# Tuning a nanobody against CLIP-associating protein 1-like

The target is CLIP-associating protein 1-like from *Hyalella azteca*, possibly a single domain of it.

Target sequence: MEEFIPLMLTTDTRKKITIGCDLLKYISDPANSIECDDIGRVIDGIVPWMQNSNFKVSTQGLEVMCALVERMKEDFRPYLSGVLPPTIDRLGV

Starting nanobody, numbered sequentially rather than by an antibody scheme: DVQLVESGGGLVQPGGSLRLSCAASESLSNIVRLAWYRQGPGEQRELVAVILQSGSTSYADSVKGRFTISRDNAKNMVYLLMSNLRPEDTAVYYCNRNRAGPWGQGTQVTVSS

Co-folded model of the target and the binder:
């Protein structure tokens, strides 16, 4: 999963949407490994996407985060404090 | 599972160029992530380049500006174009879709004068 971190740094809105679509497809397929040396870095890379002012980007970021939570289940628990405030703020928009 | 077979390695002089190929046993069109890794003598396997289904690419810092990953879905091929090769690029190169494997035999690249 760490290979996606540099790709998530793009500032181009169109690239964010396409990378987000690919990332969602990757995580959503249980045949794909989500193993990562530090999954917290991947999670931290998604948070700014959820906070993006572009509705398509922020929706994609939320979908990706939800897919990751679904894959990780209980293993996601240590990361909840960093994710819940941005997620709640997005829903209040 | 998709089988990926590496080829195109060889002996090349410093500053030279080489193109590695990776043939897939199935269509690449539904494979989201394809990557090249390398493992030098006594070293751990390291990520070199990744290409996504959308065409987005990322590279290790040590190869940026010198290596280009590409995919040809019509031919079920992944390529790694290597230019300005250095002795530290000497390694067995692997391509795969999944970090967990399966891993092929790889193709040896040797950069030596």
């Amino acid at each position: 999963m760490e290979e996606f971190i540099p790709l998530m740094l793009t500032t181009d809105t169109r690239k964010k949407i396409t990378i987000g679509c690919d990332l969602l497809k990757y995580i959503s397929d249980p045949a794909n490994s989500i193993e990562c040396d530090d999954i917290g870095r991947v999670i931290d890379g998604i948070v700014p996407w959820m906070q993006n002012s572009n509705f398509k980007v922020s929706t994609q970021g939320l979908e990706v985060m939800c897919a990751l939570v679904e894959r990780m289940k209980e293993d996601f628990r240590p990361y909840l404090s960093g994710v819940l405030p941005p997620t709640i703020d997005r829903l209040g928009v | 599972d998709v089988q990926l077979v590496e080829s195109g390695g060889g002996l090349v002089q410093p500053g030279g160029s080489l193109r590695l190929s990776c043939a897939a046993s199935e269509s690449l069109s539904n494979i989201v992530r394809l990557a090249w890794y390398r493992q030098g003598p006594g070293e751990q396997r390291e990520l070199v380049a990744v290409i996504l289904q959308s065409g987005s690419t990322s590279y290790a810092d040590s190869v940026k500006g010198r290596f280009t990953i590409s995919r040809d879905n019509a031919k079920n091929m992944v390529y790694l174009l290597m230019s300005n090769l250095r002795p530290e690029d000497t390694a067995v190169y692997y391509c795969n879709r999944n970090r967990a494997g399966p891993w092929g035999q790889g193709t040896q690249v040797t950069v030596s004068s």

Every structure and outcome here is a computed prediction, and none comes from a measurement.

## Candidate 1: R33->L

In the binder's CDR1, R33 forms a salt bridge with target E3 and rests against target F4 and Y26. With R33->L, the candidate is a better predicted binder and becomes the parent.

Leucine touches the same three residues without the salt bridge, and probably suits the two aromatic rings better. Binder Y37 now hydrogen-bonds to target E3 and binder L52 reaches target I19, although binder N98 loses two hydrogen bonds to the target's backbone.

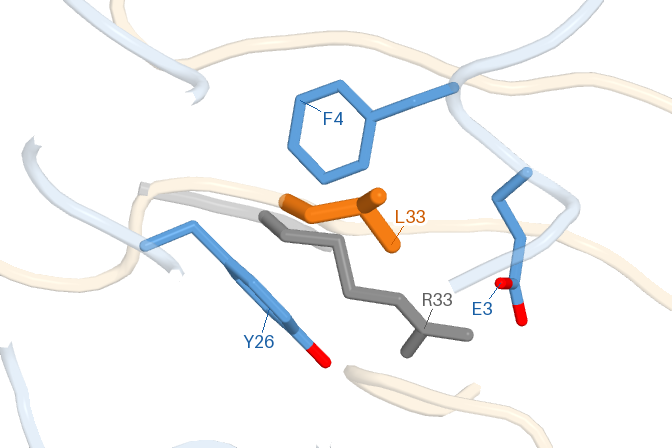
R33->L beside target E3, F4 and Y26, with the old side chain gray, the new one orange and target residues blue. Dashes in these pictures mark polar contacts in a single prediction; some don't hold up in repeat predictions, and the text doesn't count them.

## Candidate 2: L33->P, R97->T, A100->V

Binder L33 lies against target E3, F4 and Y26. In CDR3, R97 hydrogen-bonds to target N32 and A100 touches target E35. Changing all three ranks far lower, so the parent stays.

P33 keeps the aromatic contacts but loses E3, T97 gives up the bond to N32, and V100 still meets E35. Either loss could matter, as could proline's constraint on the backbone.

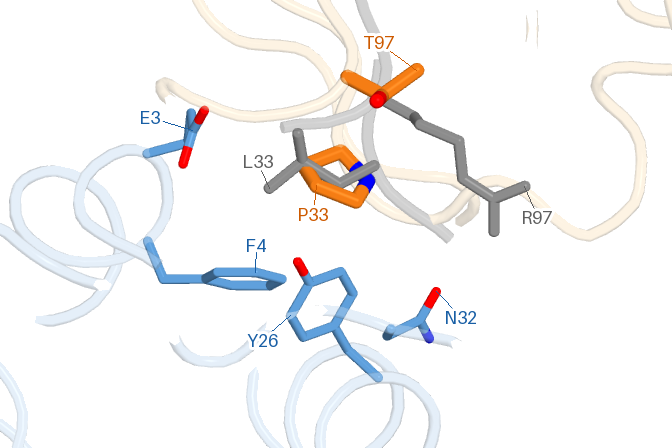
L33->P and R97->T with target E3, F4, Y26 and N32.

## Candidate 3: A100->V

Here binder A100, which rests on target E35, changes alone. The ranking is about the same, and the change is not kept.

Valine touches the same glutamate, so extra nonpolar bulk seems to offer little. This points to the other two changes as the trouble in candidate 2.

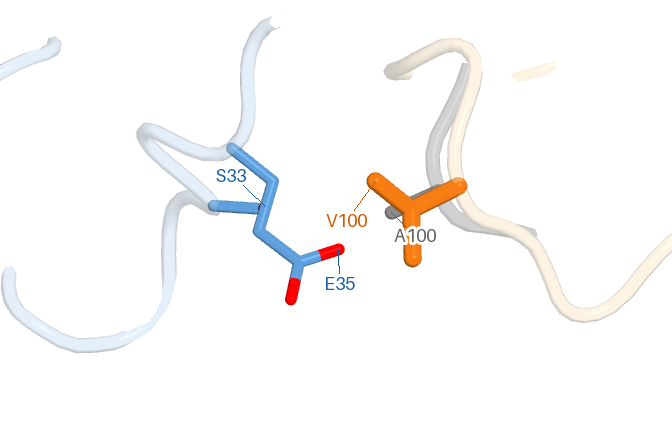
A100->V near target S33 and E35.

## Candidate 4: L33->Y, R99->P, A100->V

Alongside L33 (on target E3, F4 and Y26) and A100 (on target E35), this candidate replaces CDR3's R99, which forms salt bridges with target E2 and D37 and a backbone hydrogen bond with E3. It is a far poorer predicted binder and is dropped.

No reliable binding arrangement emerges. Proline has neither arginine's charge nor a backbone NH, and tyrosine may crowd position 33, but their effects cannot be separated.

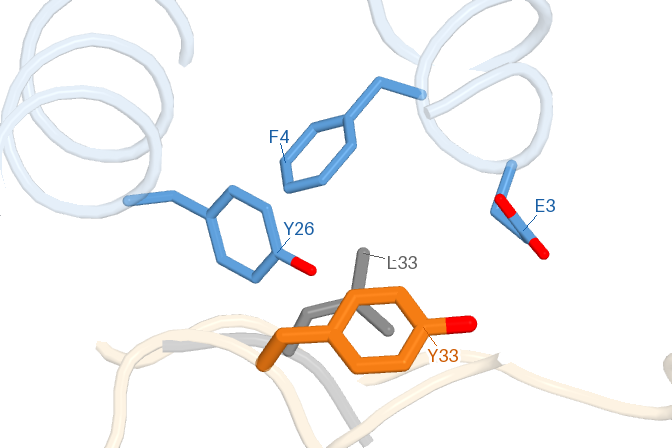
L33->Y with target E3, F4 and Y26.

## Candidate 5: V32->I, V50->K, R97->N

Binder V32 in CDR1 sits against target D22, K25 and Y26, V50 in CDR2 touches target E3, and R97 bonds to target N32. The combination ranks far below the parent, which stands.

Its position on the target is too uncertain to read contacts from. Lysine near a glutamate looks attractive, but a long, charged side chain may not fit valine's space. The other two changes could also contribute.

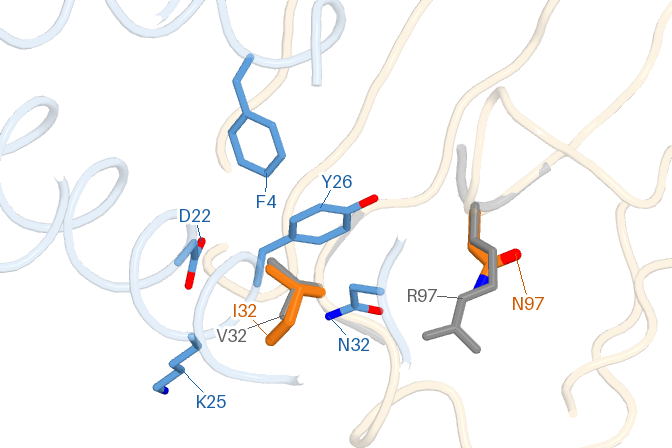
V32->I and R97->N with target F4, D22, K25, Y26 and N32.

## Candidate 6: N98->Y

In the parent, CDR3's N98 only grazes target E3, Y26 and S33. Tyrosine here leaves predicted binding essentially unchanged and is not adopted.

The ring settles against target S33, a small polar residue that probably offers it little surface to bury.

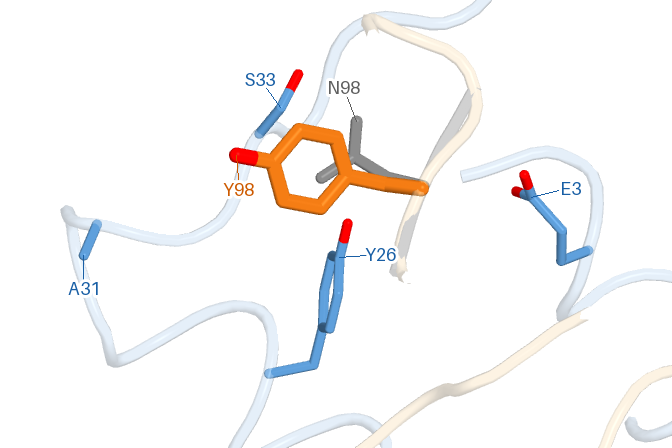
N98->Y among target E3, Y26, A31 and S33.

## Candidate 7: A100->T

Binder A100, against target E35, now becomes threonine. The candidate ranks level with the parent, which is retained.

Threonine keeps the contact, and its hydroxyl finds no hydrogen bond to the target. Alanine, valine and threonine appear interchangeable here.

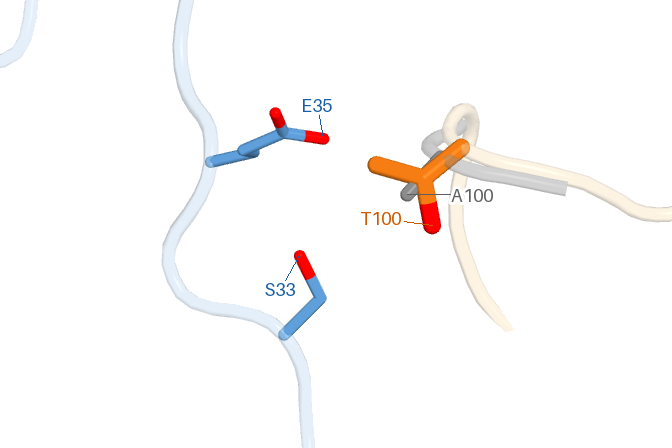
A100->T near target S33 and E35.

## Candidate 8: S54->R, N98->G, A100->G

CDR2's S54 hydrogen-bonds to target D22, including through the backbone. Binder N98 brushes target E3, Y26 and S33, while A100 touches E35. Together the changes give a better predicted binder, and all three carry forward.

R54 keeps the backbone bond, adds a salt bridge to D22 and lies along target T18 and C21. Both glycines make only faint contact. The arginine is the likeliest source of the gain, though it is not tested alone and the glycines may ease the CDR3 backbone.

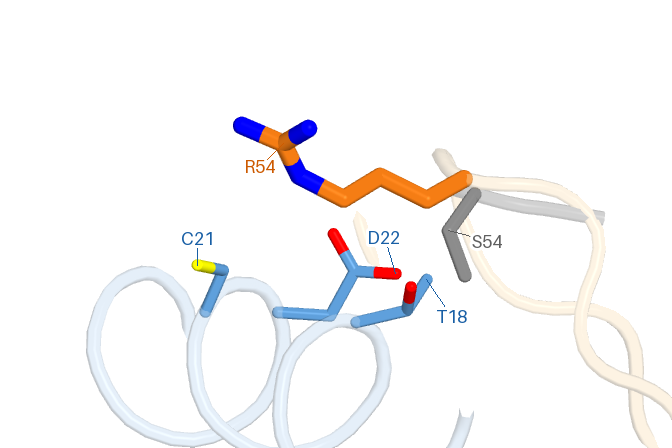
S54->R with target T18, C21 and D22.

## Candidate 9: S58->A

Binder S58, in CDR2, rests on target L7. Removing its hydroxyl makes no real difference to the ranking, and serine stays.

Alanine touches target P6 as well as L7, and binder V50 also reaches L7. The hydroxyl seems dispensable, yet the added nonpolar contact brings no clear benefit.

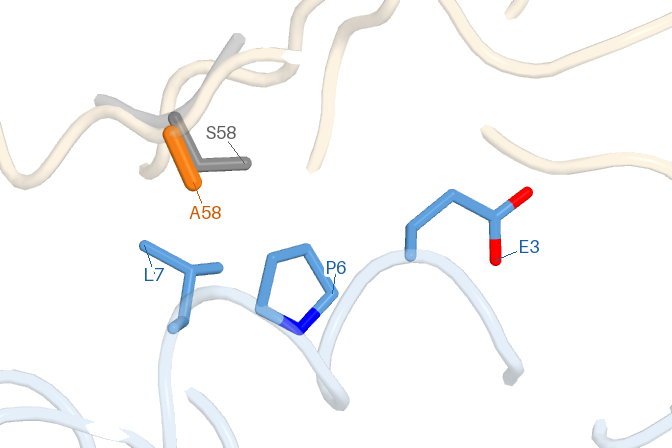
S58->A near target E3, P6 and L7.

## Candidate 10: R54->N, S58->D, G98->M

Binder R54 engages target T18, C21 and D22, S58 touches target L7, and G98 skims target E3 and Y26. This trio makes a far poorer predicted binder, leaving the parent in place.

The model cannot place it convincingly. Asparagine cannot form the salt bridge, and aspartate would put a charge beside a leucine on an already acidic target. Both are plausible costs, and methionine's part is unknown.

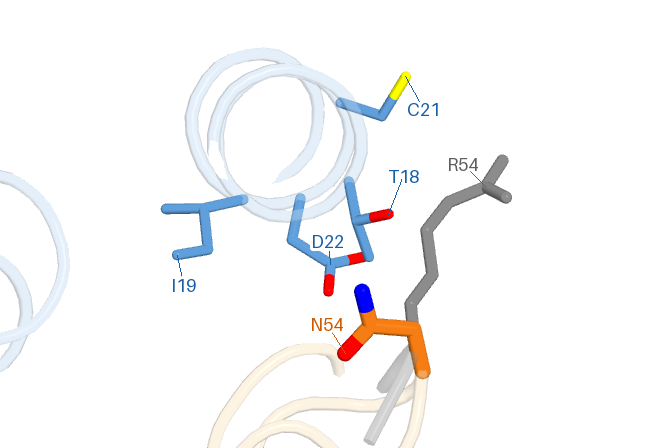
R54->N overlaid on the parent's pose, with target T18, I19, C21 and D22.

## Candidate 11: S56->D

CDR2's S56 touches target I19. With aspartate in its place, the candidate ranks about even with the parent and is set aside.

D56 keeps that contact and hydrogen-bonds to target T18, but it also sits near the negative charge of target D22. The bond and the repulsion may roughly cancel.

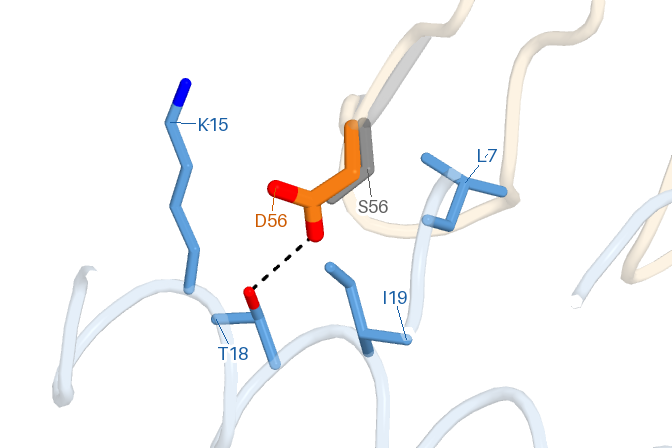
S56->D with target L7, K15, T18 and I19.

## Candidate 12: V32->Y, V50->K, Q53->N

Binder V32 contacts target D22, K25 and Y26, V50 contacts target E3, and CDR2's Q53 hydrogen-bonds to target K25. The candidate ranks far lower and is discarded.

There is no dependable pose to inspect. Tyrosine may be too large, and asparagine too short to reach K25. V50->K is shared with candidate 5, which makes it suspect, but both candidates also alter V32.

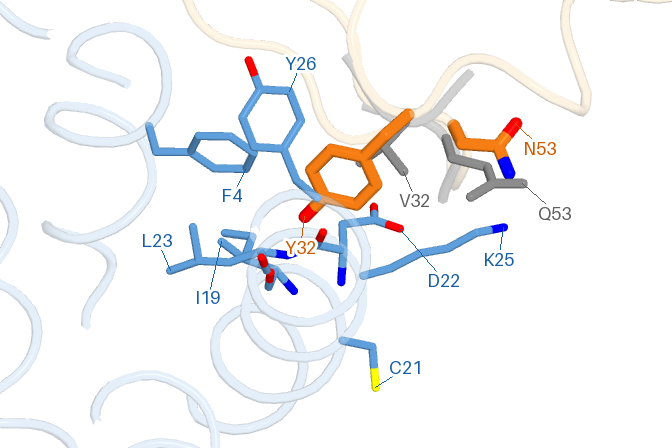
V32->Y and Q53->N overlaid on the parent's pose, with target residues including D22, K25 and Y26.

## Candidate 13: V32->G, S56->D, S58->M

The binder residues replaced are V32 (on target D22, K25 and Y26), S56 (on I19) and S58 (on L7). The result is a far poorer predicted binder, and none of the changes is kept.

G32 retains only a glancing contact with D22. D56 behaves as in candidate 11, where it was neutral, and M58 touches target P6 and L7. Losing valine's packing is the most apparent cost, although methionine is not cleared.

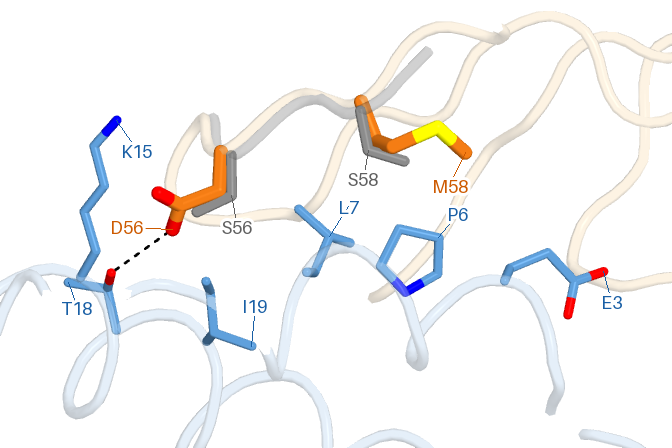
S56->D and S58->M with target E3, P6, L7, K15, T18 and I19.

## Candidate 14: L52->V, T57->G, R99->L

In CDR2, L52 spans target F4, L7, I19 and D22, while T57 just brushes L7. Binder R99 pairs with target E2 and D37. Against the parent, which remains, this candidate ranks far lower.

The predicted complex is unreliable. Valine may underfill the hydrophobic patch, leucine cannot form salt bridges, and glycine may loosen CDR2. As in candidate 4, R99 is lost along with other residues, so its share is uncertain.

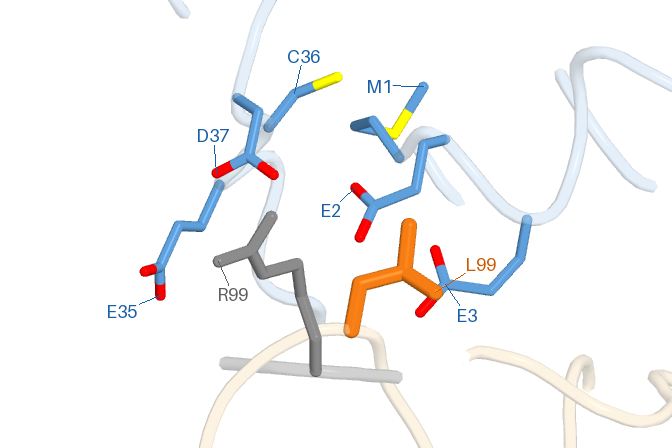
R99->L overlaid on the parent's pose, with target residues including E2, E3 and D37.

## Candidate 15: S56->D, T57->I, G100->N

Binder S56 touches target I19, T57 grazes target L7, and G100 lightly meets target S33 and E35. The candidate ranks higher and becomes the parent with all three changes.

D56 again bonds to target T18, I57 remains peripheral, and N100 hydrogen-bonds to the backbone of target E35. Binder Q53 gains a backbone bond to target D22, and S58 reaches target P6. Since S56->D alone was neutral, the gain probably needs at least one of its companions, with N100's bond the most visible explanation.

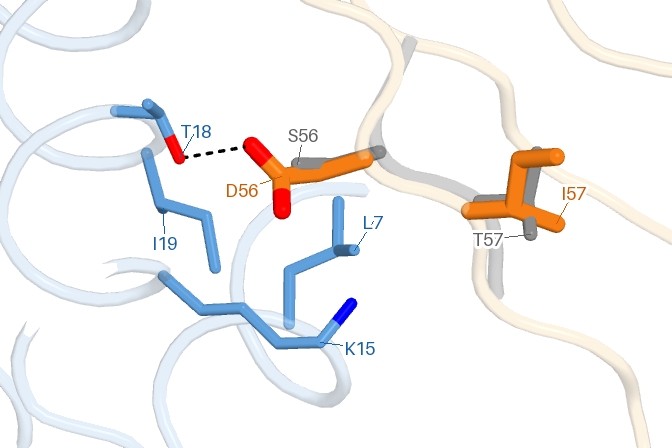
S56->D and T57->I with target L7, K15, T18 and I19.

## Candidate 16: D56->L

Binder D56 bonds to target T18 and touches I19, close to the like charge of D22. Leucine here makes a poorer predicted binder, so aspartate stays.

L56 lies against target K15, T18 and I19, and binder R54 regains a salt bridge with D22 that the parent lacks. However, the T18 bond disappears, as do binder L52's contact with I19, Q53's backbone bond to D22 and S58's contact with P6. Leucine's bulk may shift CDR2 enough to outweigh the relief from repulsion.

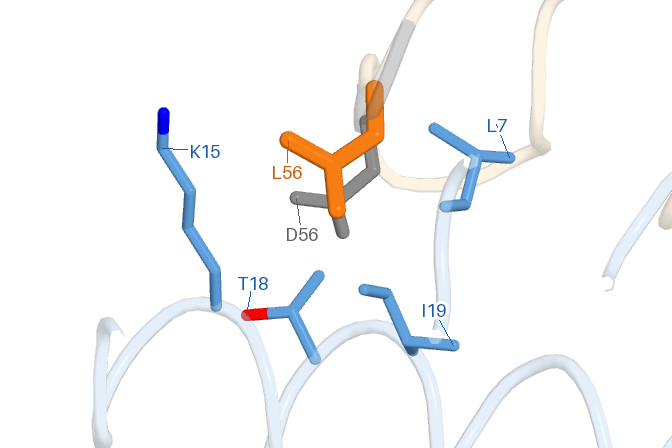
D56->L with target L7, K15, T18 and I19.

## The resulting design

Candidate 15 is the best overall, a far better predicted binder than the start, with a confidently modelled interface. It carries R33->L, S54->R, S56->D, T57->I, N98->G and A100->N.

Final sequence: DVQLVESGGGLVQPGGSLRLSCAASESLSNIVLLAWYRQGPGEQRELVAVILQRGDISYADSVKGRFTISRDNAKNMVYLLMSNLRPEDTAVYYCNRGRNGPWGQGTQVTVSS

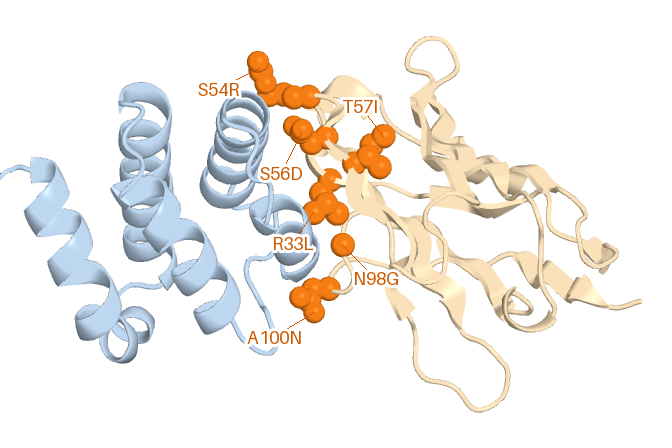
The final complex, with the target pale blue, the binder pale orange and side chains that differ from the start as orange spheres.

## What the predictions favor

The target's helical face appears to want aliphatic side chains: binder V32 on target D22, K25 and Y26, L33 on F4 and Y26, and L52 on F4, L7 and I19. Only the preference for leucine over arginine at 33 is tested in isolation. Target E3 is held by binder L33, L47 and V50, with a hydrogen bond from Y37.

Around that patch, the predictions favor polar partners. Binder Q53 bonds to target K25 and D22, R54 lies along T18, C21 and D22, and position 56 does better with aspartate than leucine. In CDR3, R99 pairs with target E2 and D37, R97 bonds to N32, and N100 bonds to the backbone of E35.

Small residues suffice at binder positions 58 and 98, and extra bulk alone brings no predicted gain at 98 or 100. Avoid large or charged residues at 50, glycine at 32, proline at 33, shortening L52, and giving up the arginines at 54, 97 and 99. These cautions all come from combined changes, so each is an inference.